The surface this binder covers is a patch of short strands and glycine-rich loops on a CCL2-like lectin domain-containing protein from Rhizoctonia solani. It mixes exposed backbone with tyrosines, valines and charged side chains, and the helical, 69-residue minibinder lies across it.

Target sequence: MPELYPSNGTYIIYNRVLSPNGKQLAMTFNGNGQSITATPLNAQDTKQQWVVQRYGPGRTGGSVYEIKPVENRNLEAGGSNNGTIVTIPVGSYVFSIYQHDTGYLIKNGDRRYPWALSPAAGGSSVIASSDSADEKQRWWFQPV

Starting binder: FSEEYVRAIYRAKDKEETLEQLVRWLKALKKEGLLKKYRRQAKKIIRRLKKKGIIEEENFEYYMSFAKQ

The predicted pose of the binder on its target:
Amino acid sequence: MPELYPSNGTYIIYNRVLSPNGKQLAMTFNGNGQSITATPLNAQDTKQQWVVQRYGPGRTGGSVYEIKPVENRNLEAGGSNNGTIVTIPVGSYVFSIYQHDTGYLIKNGDRRYPWALSPAAGGSSVIASSDSADEKQRWWFQPV
Amino acid sequence: FSEEYVRAIYRAKDKEETLEQLVRWLKALKKEGLLKKYRRQAKKIIRRLKKKGIIEEENFEYYMSFAKQ
Repeated sequence: MPELYPSNGTYIIYNRVLSPNGKQLAMTFNGNGQSITATPLNAQDTKQQWVVQRYGPGRTGGSVYEIKPVENRNLEAGGSNNGTIVTIPVGSYVFSIYQHDTGYLIKNGDRRYPWALSPAAGGSSVIASSDSADEKQRWWFQPV
Repeated sequence: FSEEYVRAIYRAKDKEETLEQLVRWLKALKKEGLLKKYRRQAKKIIRRLKKKGIIEEENFEYYMSFAKQ
């Protein structure tokens, strides 16, 4: 039975859709103020590792998360004006993460804007997108 | 400072959105060094949300501890 909400932990987070040349595409940290991108999965690359923390632990704590890059835990994932997901100094950003259909959704507030790739290609930025059944809006969480 | 966050908590449509707005507020207070200033109000809201069943008993001390930081 798949877990509805990911447990607290450190993860590689990769897209449900492979790149055109068949590579798994993992969320990648690029520095303070930079967008999160998708790059070919490399389990040894600490830039692809994310601390995922749920607020309100226990069975009933809700789907409220923060996501921090392993390489700099003074930063967190956050939104930007152009719809990309960026890493910025820790503030008030939280996200909703839950299992749905073919993988996990990661959504900006109000559960309206899932994180996606468009396209699913190396170097693509992670973006907040309109909710749909598109598999580019579905993610897998691989424990590190 | 807190007025907009508190309004969003009470305007939330369901449990998940309510908890999201509560956590956003508490994180913002911590970032700005305002937890002590708003502690009494935060604890009051957390107790109210527990009474409404939005915060379950198993999570009550988690949120109270956050507010007491």

Every structure here was computed, as was every verdict on binding, and nothing was measured. Each step mutated the parent, meaning the best design up to that point.

The first step was R24Q, in the binder's second helix, where Arg24 rested against the target's Val94. The predicted grip on the target loosened greatly. No reliable placement of the binder emerged, and the starting design remained the parent. Arginine's long hydrocarbon stem may cover the valine in a way that the shorter glutamine cannot.

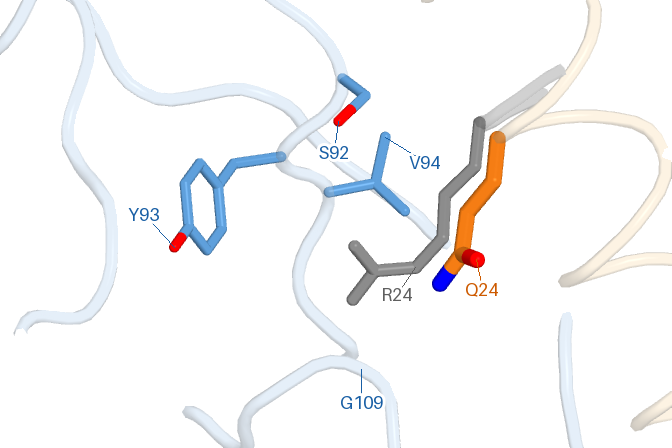
R24Q near the target's Ser92, Tyr93 and Val94, with the old side chain gray, the new one orange and target residues blue. These views use one predicted model apiece and draw its polar contacts as dashes; the text goes by what most predictions agree on, which may be fewer bonds.

One turn along the helix, A28N replaced an alanine that only grazed the target's Ser92. The predicted outcome was a loss, and the mutation was dropped. The model could not settle on a bound arrangement, perhaps because a larger side chain fits awkwardly beside that loop.

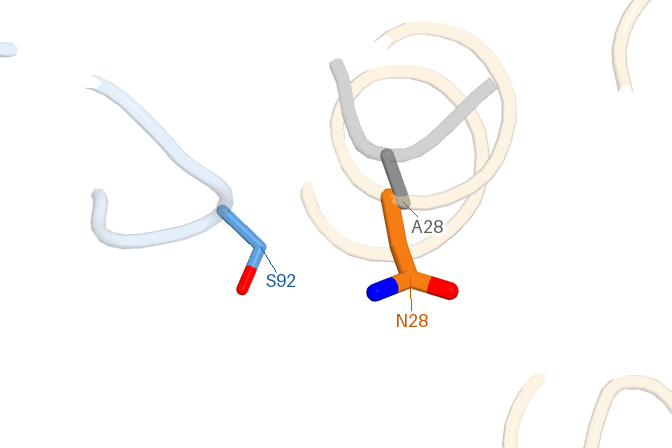
A28N beside the target's Ser92.

R24V returned to the binder arginine lying on the target's Val94. Modelling suggested poorer binding, so the parent stood. The complex was again uncertain. Valine is hydrophobic but short, which hints that reach matters here.

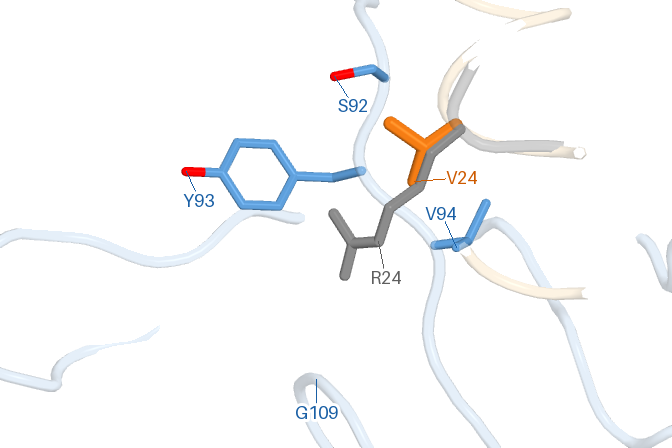
R24V with the target's Ser92, Tyr93, Val94 and Gly109.

The next step combined E16Q, L19I and K31H in the second helix. The binder's Glu16 lay against the target's Gly62 and Arg111, forming a salt bridge to the arginine and a hydrogen bond to the Ser63 backbone. Leu19 brushed the target's Gly62 and Val64, and Lys31 its Val90 and Gly91. Predicted binding improved greatly, and this became the parent.

Gln16 gave up the salt bridge but kept the backbone bond and packed against Ser63 and Arg111. Ile19 still made only light contact, while His31 settled onto Val90 and Gly91. The binder's Lys13 also no longer sat near the target's like-charged Arg112. Better packing and less repulsion may both have helped, but no single mutation can take the credit.

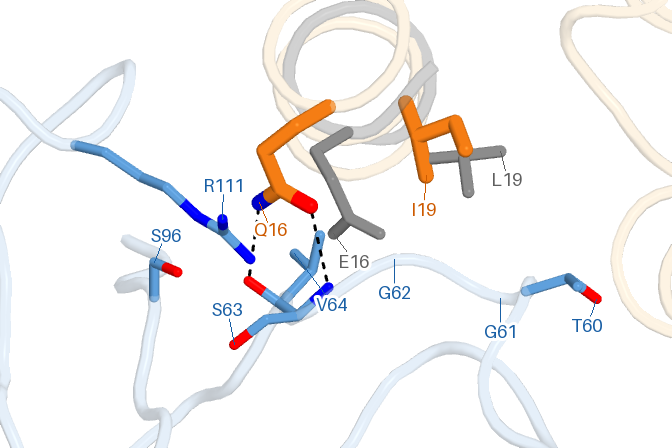
E16Q and L19I among the target's Gly62, Ser63, Val64 and Arg111.

E17I altered a binder glutamate that touched the target's Asp110, setting two negative charges close together. The modelled grip loosened, and the parent was kept. Ile17 found no lasting contact, and the binder's Gln16 lost its hold on the target's Ser63 backbone and Arg111. Although the binder's Thr18 and Glu20 now packed against Asp110, the rearrangement seems to have cost more than removing the repulsion saved.

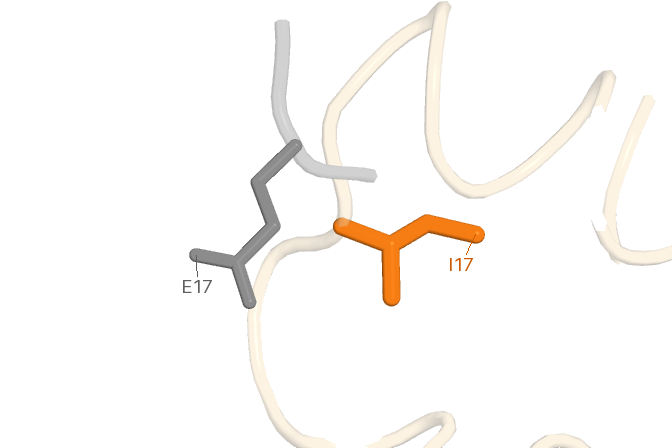
E17I, with the old binder laid onto the new pose and no target residue near enough to draw.

E20Q, E56D and E58D came together. The binder's Glu20 packed against the target's Val94 and Gly109 and hydrogen-bonded to the Asp110 backbone. Glu56, in a binder loop, and Glu58, in the fourth helix, both touched the target's Thr60, the latter with a hydrogen bond. The result was a large predicted loss, and all three were discarded. With no trustworthy complex, the damage cannot be traced to any one of them.

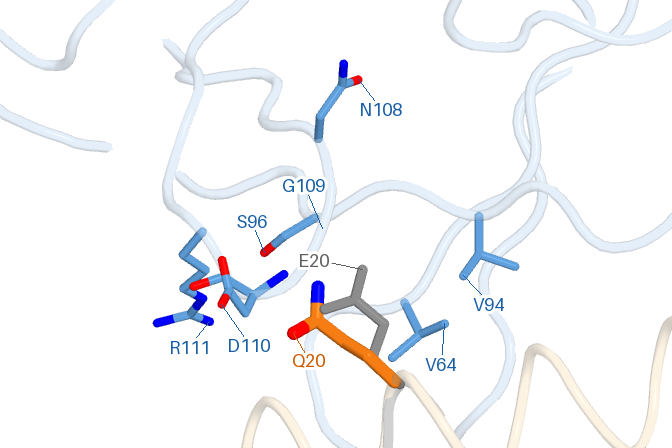
E20Q, laid onto the earlier pose, near the target's Val94, Gly109 and Asp110.

E4R reversed a charge in the binder's first helix, at a position with no regular target contact. The computation suggested better binding, and Arg4 joined the parent. It made no lasting contact either, and the binder's Tyr5 came away from the target's Ser92. The contacts do not explain the gain.

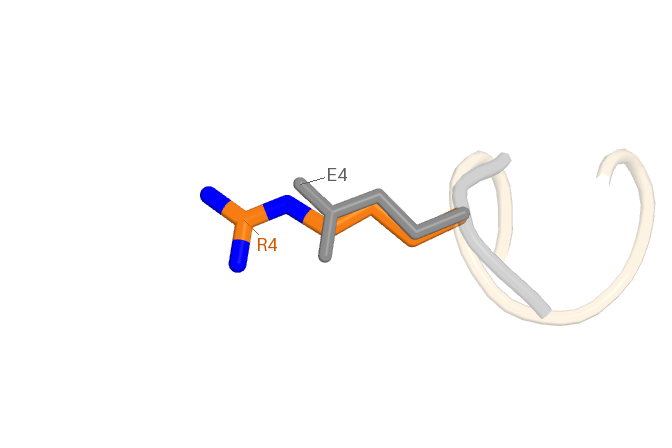
E4R, with no target residue close enough to be shown.

E17D shortened the binder glutamate lying against the target's Asp110. Predicted binding deteriorated, leaving the parent in place. Asp17 kept both the contact and the repulsion. The binder's Tyr5 gained a hydrogen bond to the target's Ser92, but Arg24 slipped off that serine and Lys27 off the target's Tyr55. As with isoleucine, replacing Glu17 may have disturbed how the helix sat.

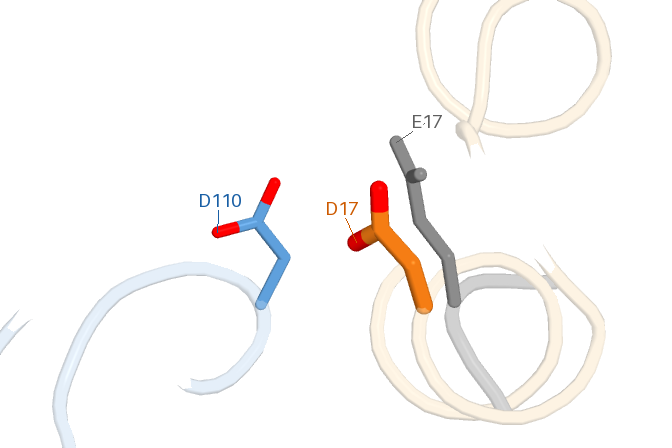
E17D next to the target's Asp110.

E20D trimmed the binder's Glu20, which in this parent lay on the target's Val64 and near its Asp110. The predicted grip was much looser, and the mutation was set aside. Asp20 stayed on Val64 and even formed a salt bridge with the target's Arg111, but the binder's Gln16 lost its bond to the Ser63 backbone and Arg24 left Ser92. The shorter acid may have gained its new partner by pulling the helix out of position.

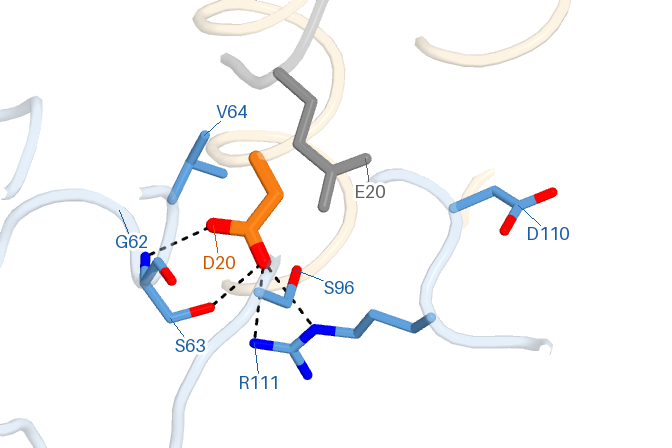
E20D among the target's Ser63, Val64, Asp110 and Arg111.

E20R put a positive charge in place of that same glutamate, by the target's Val64 and Asp110. The computed outcome was a heavy loss, so Glu20 stayed. No convincing complex formed. Pairing with Asp110 looks attractive on paper, but arginine may be too bulky here, or be repelled by the target's Arg111.

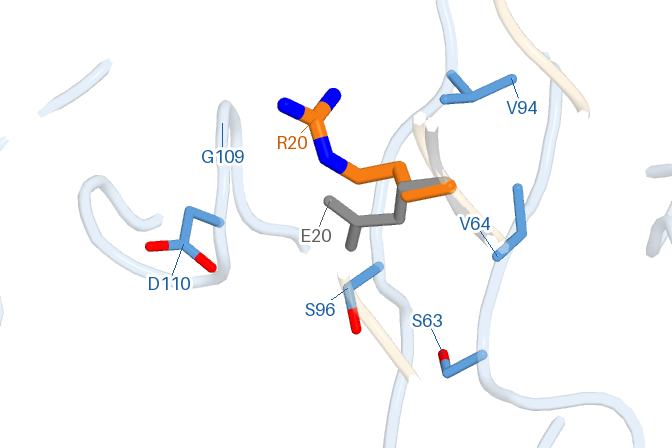
E20R, laid onto the earlier pose, near the target's Val64, Val94 and Asp110.

A28M enlarged the binder alanine that skimmed the target's Gly91 and Ser92. Modelling pointed to weaker binding, and the parent was retained. Met28 only brushed Ser92, while the binder's Asn59 lost its hydrogen bond to the target's Pro57 backbone. As with asparagine, the extra bulk apparently brought nothing useful.

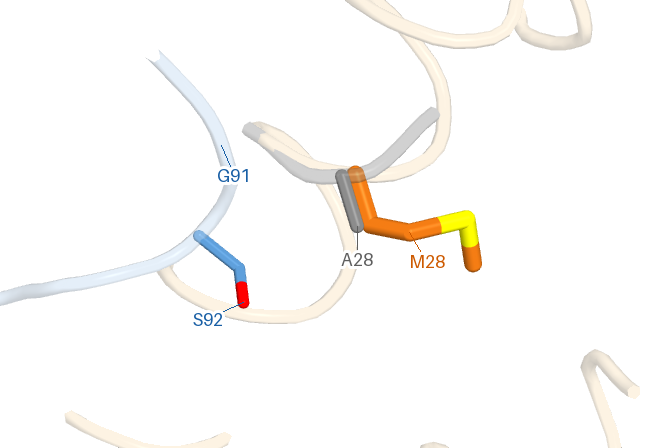
A28M beside the target's Gly91 and Ser92.

Q16E, E20A and R24Q were then applied together. The binder's Gln16 touched the target's Ser63 and Arg111 and bonded to the serine's backbone, Glu20 lay on Val64, and Arg24 spanned Ser92 and Val94. Predicted binding deteriorated sharply, and the set was dropped. Glu16 kept only its packing on Arg111, Ala20 touched Gly109 instead of Val64, and Gln24 reached Ser92 but not Val94. New hydrogen bonds elsewhere apparently could not offset this thinner coverage, though the mutations' separate shares are unknown.

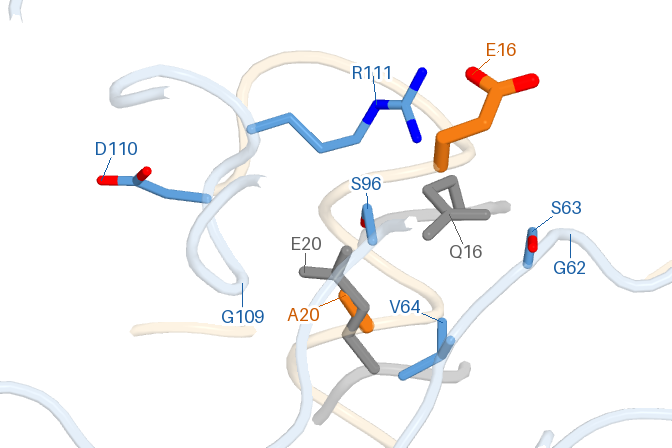
Q16E and E20A near the target's Ser63, Val64, Gly109 and Arg111.

Another step joined K15M, E17D and R24G. The binder's Lys15 grazed the target's Thr60, Glu17 touched Asp110, and Arg24 covered Ser92 and Val94. The modelled grip slackened greatly, and the parent stood. Met15 had no persistent contact, Asp17 remained beside Asp110, and Gly24 hardly reached either of arginine's partners. Glycine removes packing and tends to destabilize helices, making it a suspect, but E17D had also fared poorly alone.

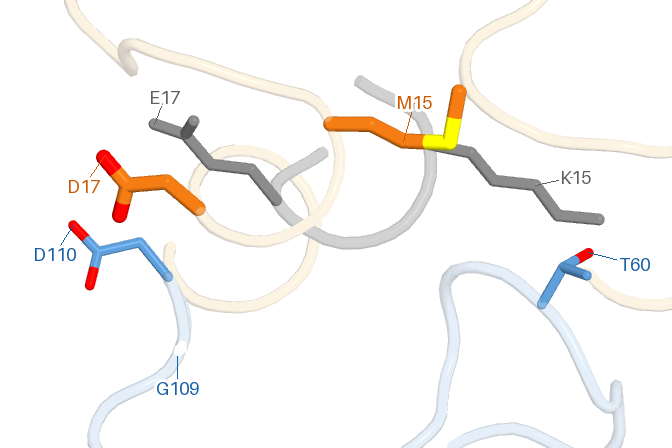
E17D and K15M with the target's Thr60, Gly109 and Asp110.

K13R, R24L and E58I followed. The binder's Lys13, in a loop, had no regular partner, Arg24 lay on the target's Ser92 and Val94, and Glu58 hydrogen-bonded to the side chain and backbone of its Thr60. The prediction was a large loss, and none was kept. The binder's position was unresolved. Isoleucine's side chain cannot hydrogen-bond and leucine lacks arginine's reach and charge, so either might have contributed.

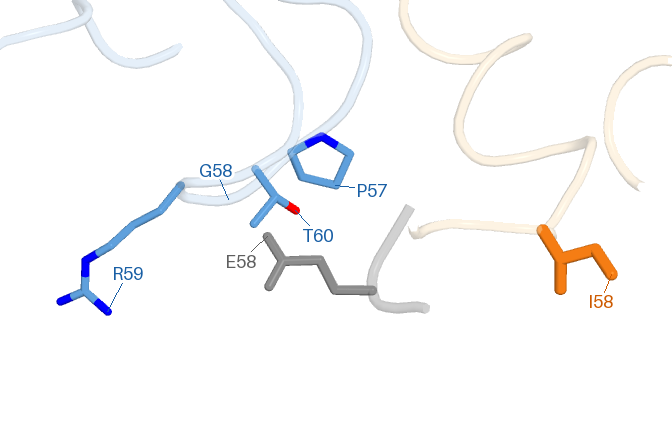
E58I, laid onto the earlier pose, by the target's Pro57, Gly58, Arg59 and Thr60.

N59E changed an asparagine in the binder's fourth helix that packed against the target's Gly56 and Pro57 and hydrogen-bonded to Thr60 and the Pro57 backbone. The computation suggested stronger binding, and the variant became the parent. Glu59 simply packed on Pro57, joined by the binder's Glu58, while the hydrogen bonds from both positions disappeared and the binder's Glu56 left Thr60. Those exposed bonds may have been worth little, though the contacts do not fully account for the gain.

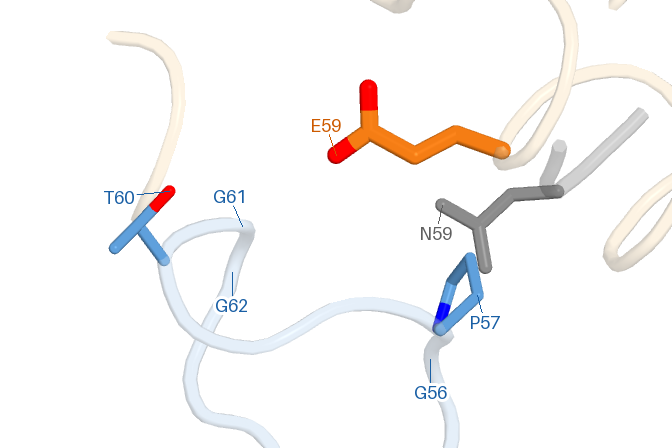
N59E beside the target's Gly56, Pro57 and Thr60.

E17H, I19D and R24N all fell in the second helix. The binder's Glu17 touched the target's Asp110, Ile19 now packed on Gly62 and Val64, and Arg24 on Ser92 and Val94. Predicted binding deteriorated severely, so the parent was unchanged. No dependable complex was found. Placing an acid against a valine while shortening position 24 plausibly spoiled the packing, but neither effect was isolated.

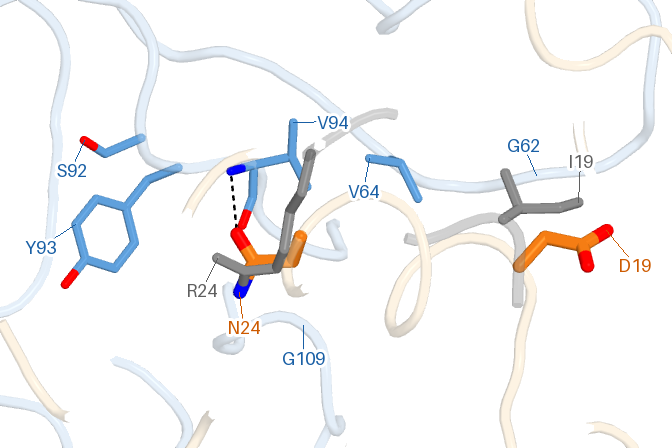
R24N and I19D near the target's Gly62, Val64, Ser92 and Val94.

K27F replaced a binder lysine that formed salt bridges with the target's Glu66 and Glu76, hydrogen-bonded to the Tyr93 backbone, and packed on Tyr55 and Ser92. The predicted grip loosened drastically, and Lys27 was kept. The variant had no clear bound position. Phenylalanine offers neither a positive charge nor a hydrogen-bond donor in its side chain, so it probably left this acidic site unsatisfied.

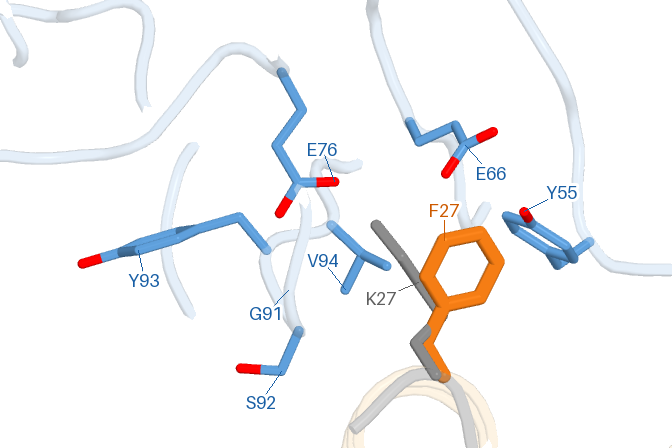
K27F, laid onto the earlier pose, among the target's Tyr55, Glu66, Glu76 and Tyr93.

The best design overall carried E4R, E16Q, L19I, K31H and N59E. It was predicted to bind far better than the starting binder, with a confidently modelled interface.

Final binder: FSERYVRAIYRAKDKQETIEQLVRWLKALKHEGLLKKYRRQAKKIIRRLKKKGIIEEEEFEYYMSFAKQ

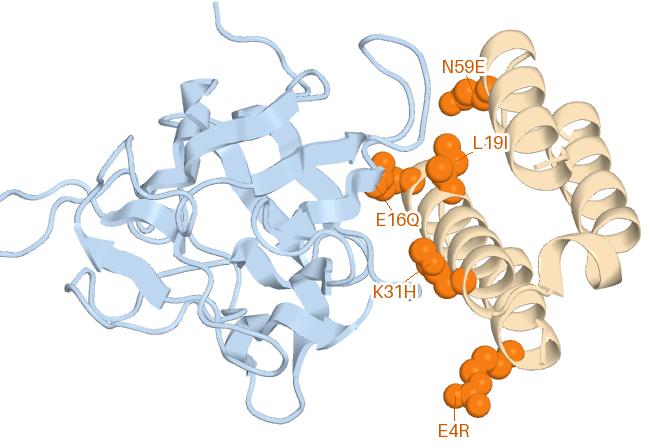
The final complex, with the target pale blue, the binder pale orange and side chains that differ from the start as orange spheres.

Against this target, the predictions favor an interface carried mainly by the binder's second helix. They favor lysine at 27 for the target's Glu66 and Glu76, a long arginine at 24 across Ser92 and Val94, and glutamate at 20 by Val64 and the Asp110 backbone. Glu17 also outperformed its replacements, despite facing an acid. Gln16 at the target's Ser63, Ile19 on Val64 and His31 on Val90 were favored as a group.

The binder's Val23, Tyr62 and Phe66 supplied hydrophobic cover for the target's Tyr55, though they were never varied. Glutamate was preferred to asparagine at binder position 59, beside the target's Pro57, and arginine to glutamate at 4, away from the interface. The predictions argue against shortening position 24, resizing 20, enlarging Ala28 or putting an aromatic ring at 27. They also caution against judging a mutation by one salt bridge gained or one repulsion removed, since contacts elsewhere along the helix could be lost in exchange.